Q: The target is a Knr4/Smi1-like domain-containing protein from Gordonia sp. Its site mixes greasy side chains, glycine-rich loops and charges of both signs. How does a helical minibinder cover such a surface without stranding polar groups?

Target: MEAFQSEGLTPWTALQVQELAAHVDHTLPADLVRFLTEQGSGYVSMRVVPGTSGNGMVGAFCSFQEIVDRFGADYEWVPPGYLAFAYGAGGRLCVELGSETTSRIHWADFDLGEELGLEASDTSEAIMELLFDSLEEFMADFGNWPIV

Starting binder: MVEDIENMDVEEAIERFDEIFKLEPDEVKDEDIRELIEIVRKYMDEHKDDEEKGRILRDIYEKLLYYLWKKYKKQ

Predicted complex (target, then binder):
Amino acid sequence: MEAFQSEGLTPWTALQVQELAAHVDHTLPADLVRFLTEQGSGYVSMRVVPGTSGNGMVGAFCSFQEIVDRFGADYEWVPPGYLAFAYGAGGRLCVELGSETTSRIHWADFDLGEELGLEASDTSEAIMELLFDSLEEFMADFGNWPIV
Amino acid sequence: MVEDIENMDVEEAIERFDEIFKLEPDEVKDEDIRELIEIVRKYMDEHKDDEEKGRILRDIYEKLLYYLWKKYKKQ
Repeated sequence: MEAFQSEGLTPWTALQVQELAAHVDHTLPADLVRFLTEQGSGYVSMRVVPGTSGNGMVGAFCSFQEIVDRFGADYEWVPPGYLAFAYGAGGRLCVELGSETTSRIHWADFDLGEELGLEASDTSEAIMELLFDSLEEFMADFGNWPIV
Repeated sequence: MVEDIENMDVEEAIERFDEIFKLEPDEVKDEDIRELIEIVRKYMDEHKDDEEKGRILRDIYEKLLYYLWKKYKKQ
């Protein structure tokens, strides 16, 4: 959590969280709601995403407007059931949607999507890599990601 | 390369970024990419309520991050 405090993120209001839940037509996991209201959105020092390739980077946590703009964007290969909530290079960091207890964190690997020849309108589970079993585990690890 | 972009109006800056992106990542200095990232973040904050310009600026930001990532991968 201290890594997020040093980045100066802007906490979401309760109204923004309600609007997000309505937009995605899901109950948001409680830990995601807590992250949004306690930390929020904005730019961060760009960090290397852990994972199979080590090729991805995160440089921002999405505002509500950025989520809405990316939901349905032509180049978003992220399948239904995931919410992309952070971005940078080579992919998207996503939270798995579903029951109120599901908060698993995935990396959507856009390099792999290009290698597979995905077209702009495609979505693919094949590019999704599970990184963390919970948002809490992600938050505890984020400060250890190498800064670029 | 980064001179006076910050003082341009946003439309002039966007055109200047298009010219920069004609270069390959290895043709742009690391320090220039990092300065450009900070400049585009400022434009994004200034235009956060403008959906069209916000989307264009975010695409520029992602491409700058892509340039930095390409240089990192080569190391």

A: The starting design presents mainly its third helix, supported by the second. None of these binders has been made or assayed, so all structures and outcomes are predictions. Each mutant is compared with the parent, the best design so far.

Q: What does R41F/D45S/Y66H do?

A: It comes out far behind in the prediction, with no reliable placement on the target. Phenylalanine cannot make binder R41's hydrogen bond to the target's V44 backbone, while binder D45 and Y66 only graze the target. The individual effects cannot be separated.

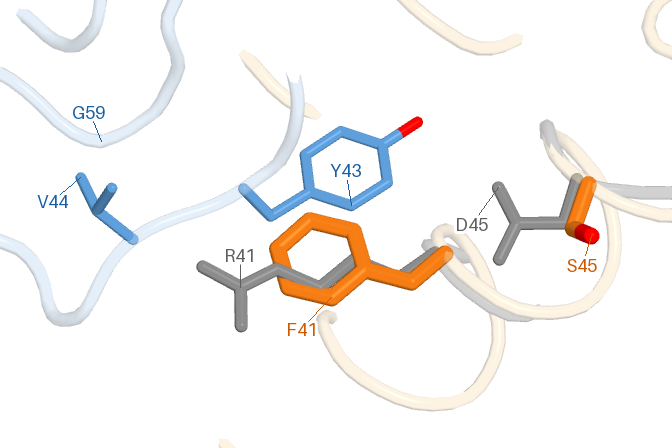
R41F and D45S overlaid on the parent's pose near target Y43, V44 and G59, with old side chains gray, new ones orange and target residues blue. In every panel, a dashed line is a polar contact in that particular model; a bond that most other predictions lack is treated as absent in the text.

Q: And K53T/W69L?

A: This is expected to be a much stronger binder and becomes the parent. In helix 3, leucine gives up tryptophan's hydrogen bond to the target's N55 backbone and its reach to A89 and D111, settling against target N55, G56 and M57. A compact hydrocarbon may fit that loop better. Position 53 makes no lasting contact either way, though it could contribute indirectly.

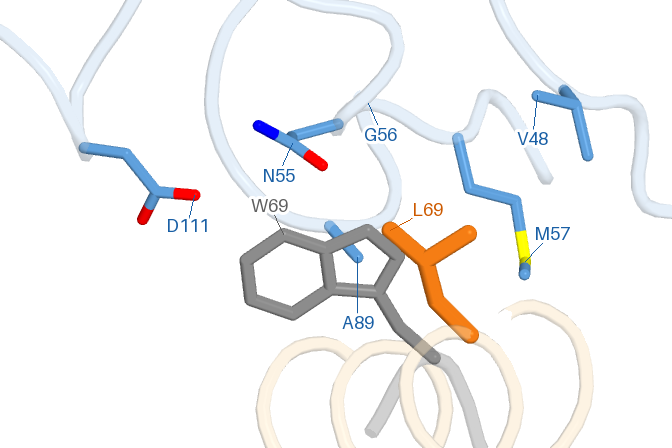
W69L beside target N55, G56, M57, A89 and D111.

Q: How about M44K/D45Y, in helix 2?

A: The pair is predicted to be neutral, so the parent stays. Binder K44 keeps methionine's contact with target Y43, adding a salt bridge to target E66 and a hydrogen bond to Y87. Binder positions 45 and 41 lose hydrogen bonds to target Y43, perhaps cancelling the gain.

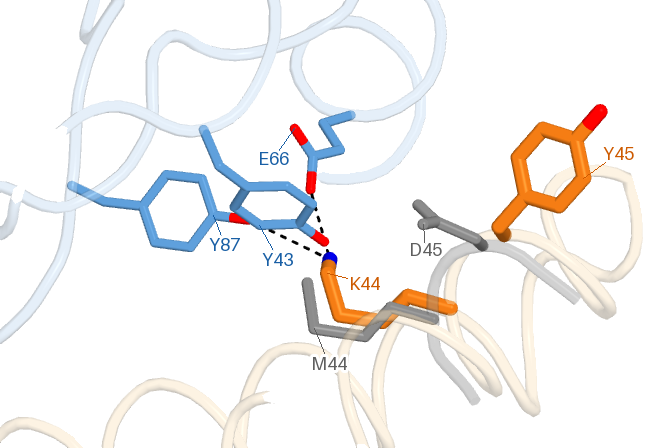
M44K and D45Y with target Y43, E66 and Y87.

Q: What happens with E51L/L68E?

A: It is predicted to bind far worse. Binder L51 removes a negative charge near target D69, but position 68 trades a leucine against target M46 and V148 for a carboxylate against M57 and V148. Desolvating that charge is a plausible cost, and binder R34 and R41 also lose hydrogen bonds.

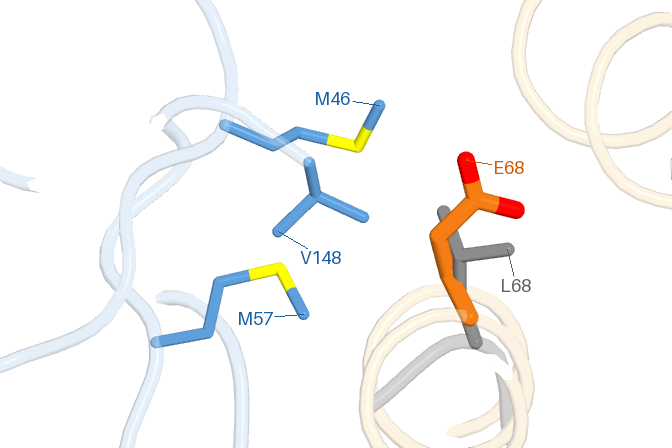
L68E among target M46, M57 and V148.

Q: And K48D/Y61F/Y72K?

A: These are expected to hurt badly, leaving the binding mode uncertain. Binder Y61 lies against target Y43 and Y87 and hydrogen-bonds to the G59 backbone, which phenylalanine's ring cannot do. Binder Y72 covers target V48 and V148, while loop residue K48 makes no regular contact. Either tyrosine could matter.

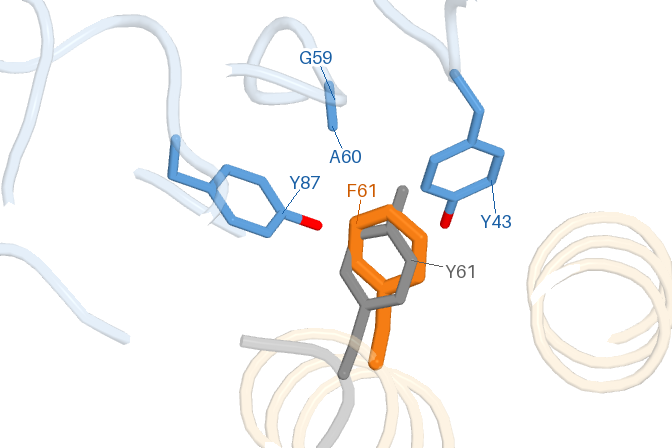
Y61F near target Y43, G59 and Y87.

Q: What about R41Q/E46K/K48D?

A: It comes out level in the prediction and is not kept. Binder Q41 still touches target Y43, though the backbone hydrogen bond goes. Binder positions 46 and 48 stay clear of the interface, which may explain why their charges can be reversed.

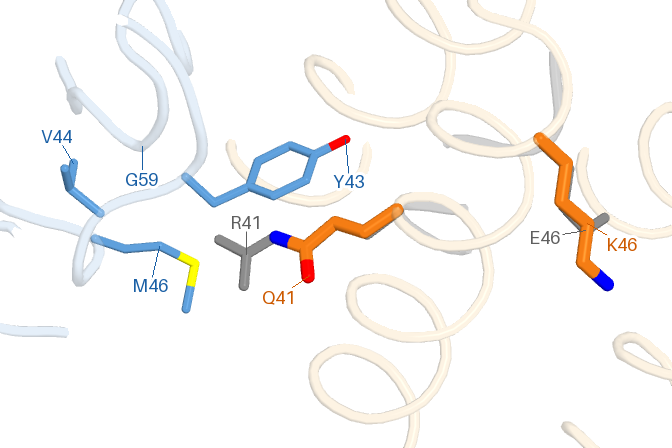
R41Q and E46K with target Y43, V44 and M46.

Q: How does E51V/R58G fare?

A: It is predicted to bind about as well, and the parent stands. Binder R58's salt bridges to target E66 and D69 give way to a backbone hydrogen bond with R70. Valine at 51 removes the repulsion with target D69, possibly compensating.

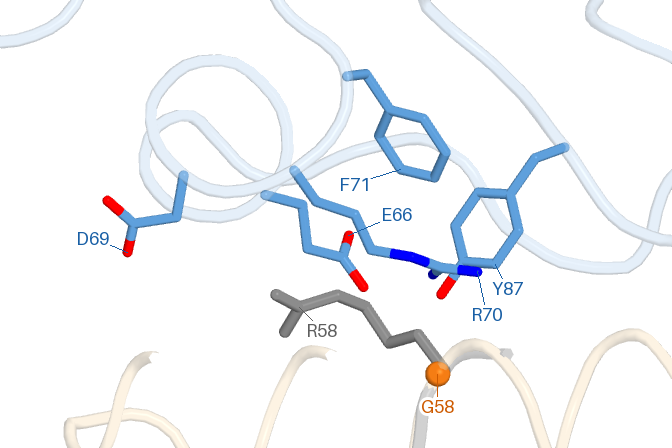
R58G near target E66, D69 and R70.

Q: And Y61A/E62Q?

A: The prediction puts it far behind, without a trustworthy complex. In the middle of helix 3, alanine removes the ring and hydroxyl at 61, and glutamine removes the charge that pairs binder E62 with target R92.

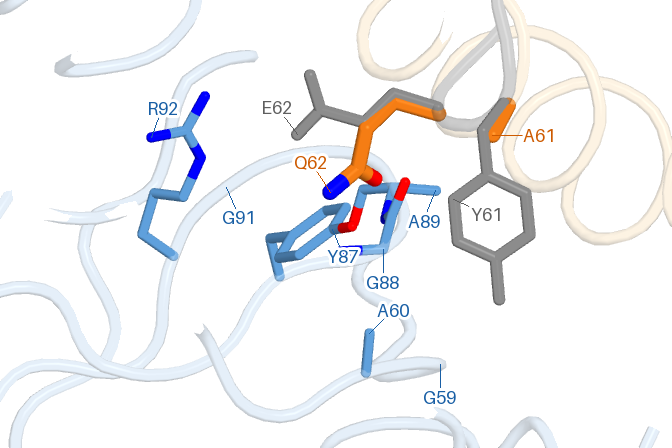
Y61A and E62Q overlaid on the parent's pose near target G59, Y87 and R92.

Q: What of Y61Q/E62H?

A: This too is expected to be a far weaker binder, with no dependable pose. Glutamine can hydrogen-bond but lacks tyrosine's broad face for target Y43 and Y87, and histidine offers target R92 no negative charge. Either loss could be responsible.

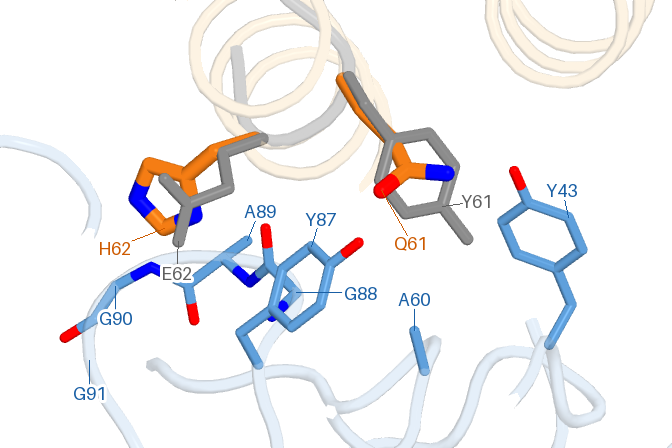
Y61Q and E62H overlaid on the parent's pose near target Y43, Y87 and G88.

Q: And D45T/E62R?

A: The pair is predicted to be strongly deleterious, and its placement is again doubtful. Arginine at 62 would face target R92, probably turning attraction into repulsion. Binder D45, which hydrogen-bonds to target Y43, also changes, but its replacement in M44K/D45Y is tolerated, so suspicion falls on 62.

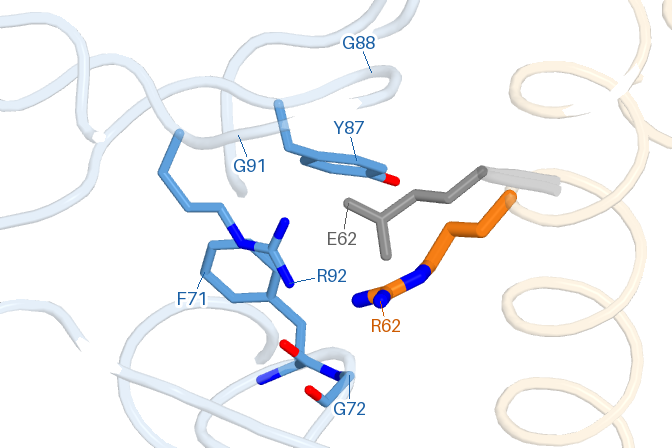
E62R near target Y87, G88 and R92.

Q: What does E51K/R58Q/L65S do?

A: It comes out ahead in the prediction and becomes the parent. Binder K51 meets target D69 with a complementary charge. Binder Q58 abandons arginine's salt bridges and rests on target Y87, while S65 keeps only target M46 of leucine's M46, M57 and G88. Binder Y61 shifts from target Y43 to M46, and R41 gains a hydrogen bond to the target's G59 backbone. The helices may be seating differently, but no single mutation can be credited.

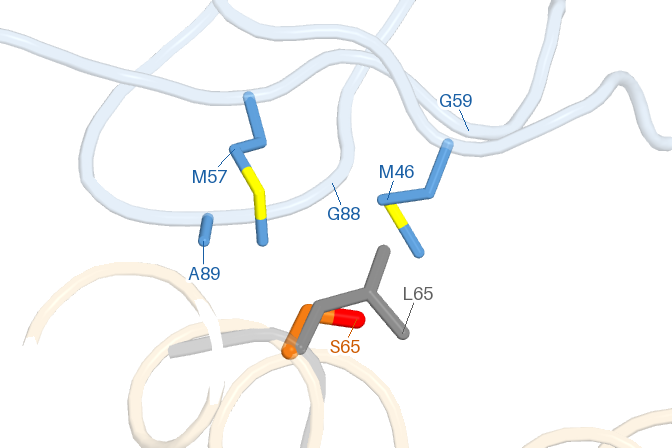
L65S beside target M46, M57 and G88.

Q: From there, I37D/L69M?

A: It is predicted to bind worse. Binder M69 still touches target N55 and M57 but swaps G56 for G54. Aspartate at 37 loses isoleucine's faint contact with target M46, and binder R41 loses its hydrogen bonds to the target's V44 and G59 backbone, which may matter more.

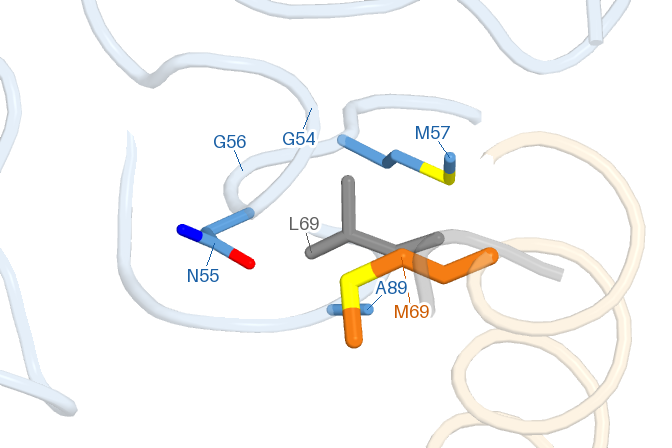
L69M along target G54, N55, G56 and M57.

Q: And R41F/L69Q?

A: These are expected to hurt. Binder F41 keeps the contact with target Y43 but cannot bond to the V44 and G59 backbone. Binder Q69 gains hydrogen bonds to target N55 and D111, yet binder Y66 loses touch with target A89 and G90. New hydrogen bonds may barely repay the water they displace.

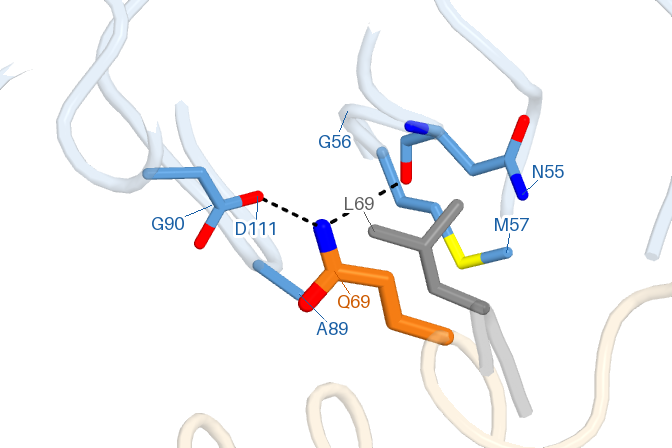
L69Q with target N55, M57, A89 and D111.

Q: How about L23F/D49N/Y72K?

A: It comes out behind in the prediction. The binder's loop positions 23 and 49 stay off the interface. Lysine at 72 reaches target V48 but loses V148, and binder Y66 loses its hydrogen bond to target D111. A ring probably covers the two valines better.

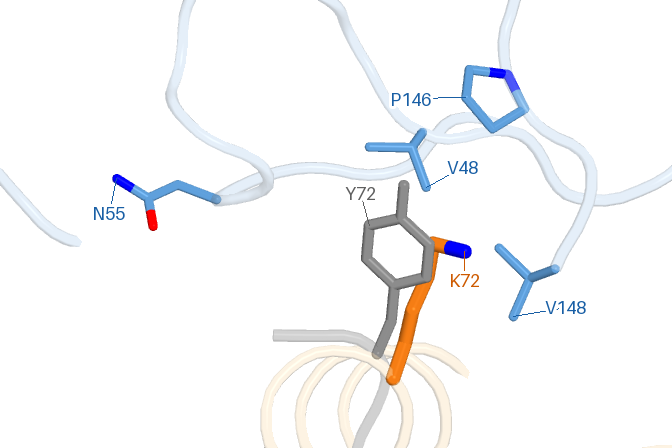
Y72K near target V48 and V148.

Q: What happens with R41M/K48G?

A: A weaker binder is expected. Methionine retains the contact with target Y43 but has no donor for the V44 and G59 backbone, the likely cost. Binder position 48 only brushes target Q65, before and after.

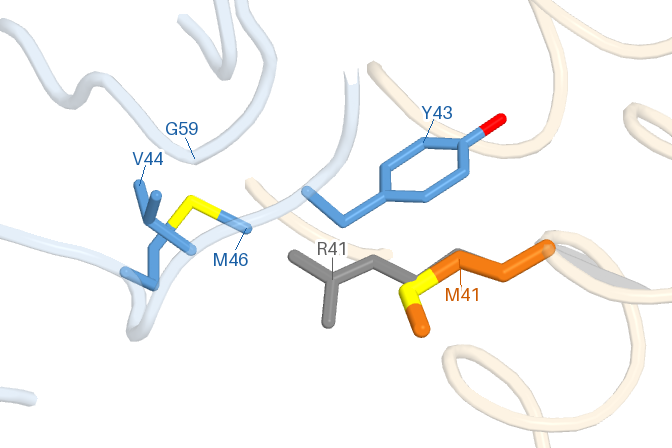
R41M beside target Y43, V44 and G59.

Q: And R41Q/D59K/Y72K?

A: The combination is predicted to be deleterious. Binder Q41 misses arginine's bonds to the target's V44 and G59 backbone, K59 forfeits aspartate's salt bridge with target R70, and K72 loses target V148. R41Q is tolerated in the earlier parent, where arginine lacks those bonds, so its effect may depend on context.

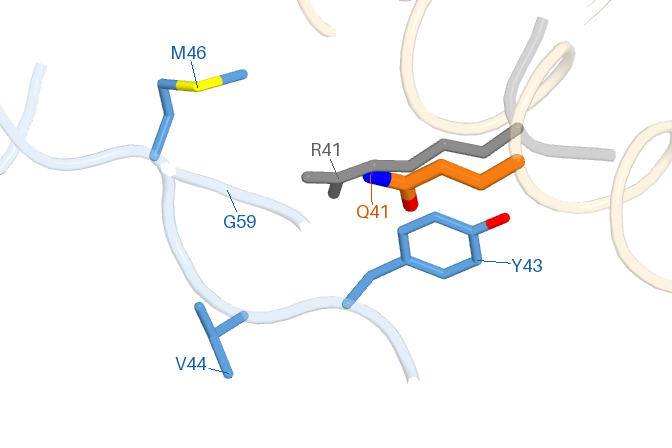
R41Q beside target Y43, V44 and G59.

Q: Which design is best overall?

A: The one carrying E51K/K53T/R58Q/L65S/W69L. It is predicted to bind far better than the start, with a confidently modelled interface.

Final binder: MVEDIENMDVEEAIERFDEIFKLEPDEVKDEDIRELIEIVRKYMDEHKDDKETGRILQDIYEKLSYYLLKKYKKQ

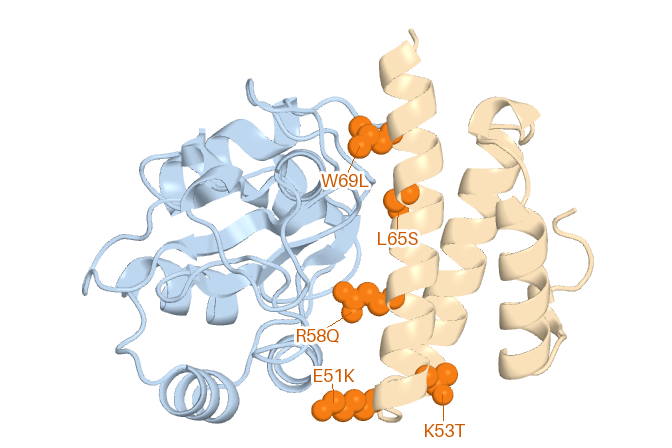
The final complex, with the target pale blue, the binder pale orange and side chains differing from the start as orange spheres.

Q: What does this target want from a binder?

A: The predictions favor a tyrosine at binder 61, touching target M46 and Y87 and bonding to the G59 backbone, beside an acid at 62 for target R92. They favor arginine at 41 for the target's V44 and G59 backbone, leucine at 69 against target N55 to M57, and tyrosines at 66, for target D111, and 72, for V48 and V148. Around the edge, lysine at 51 and aspartate at 59 complement target D69 and R70, while 58 and 65 accept neutral polar side chains.

They disfavor a positive charge at 62, an acid at 68 beside the target's hydrophobic residues, and loss of the rings at 61 or 72. Because the mutations come in groups, each preference is an inference.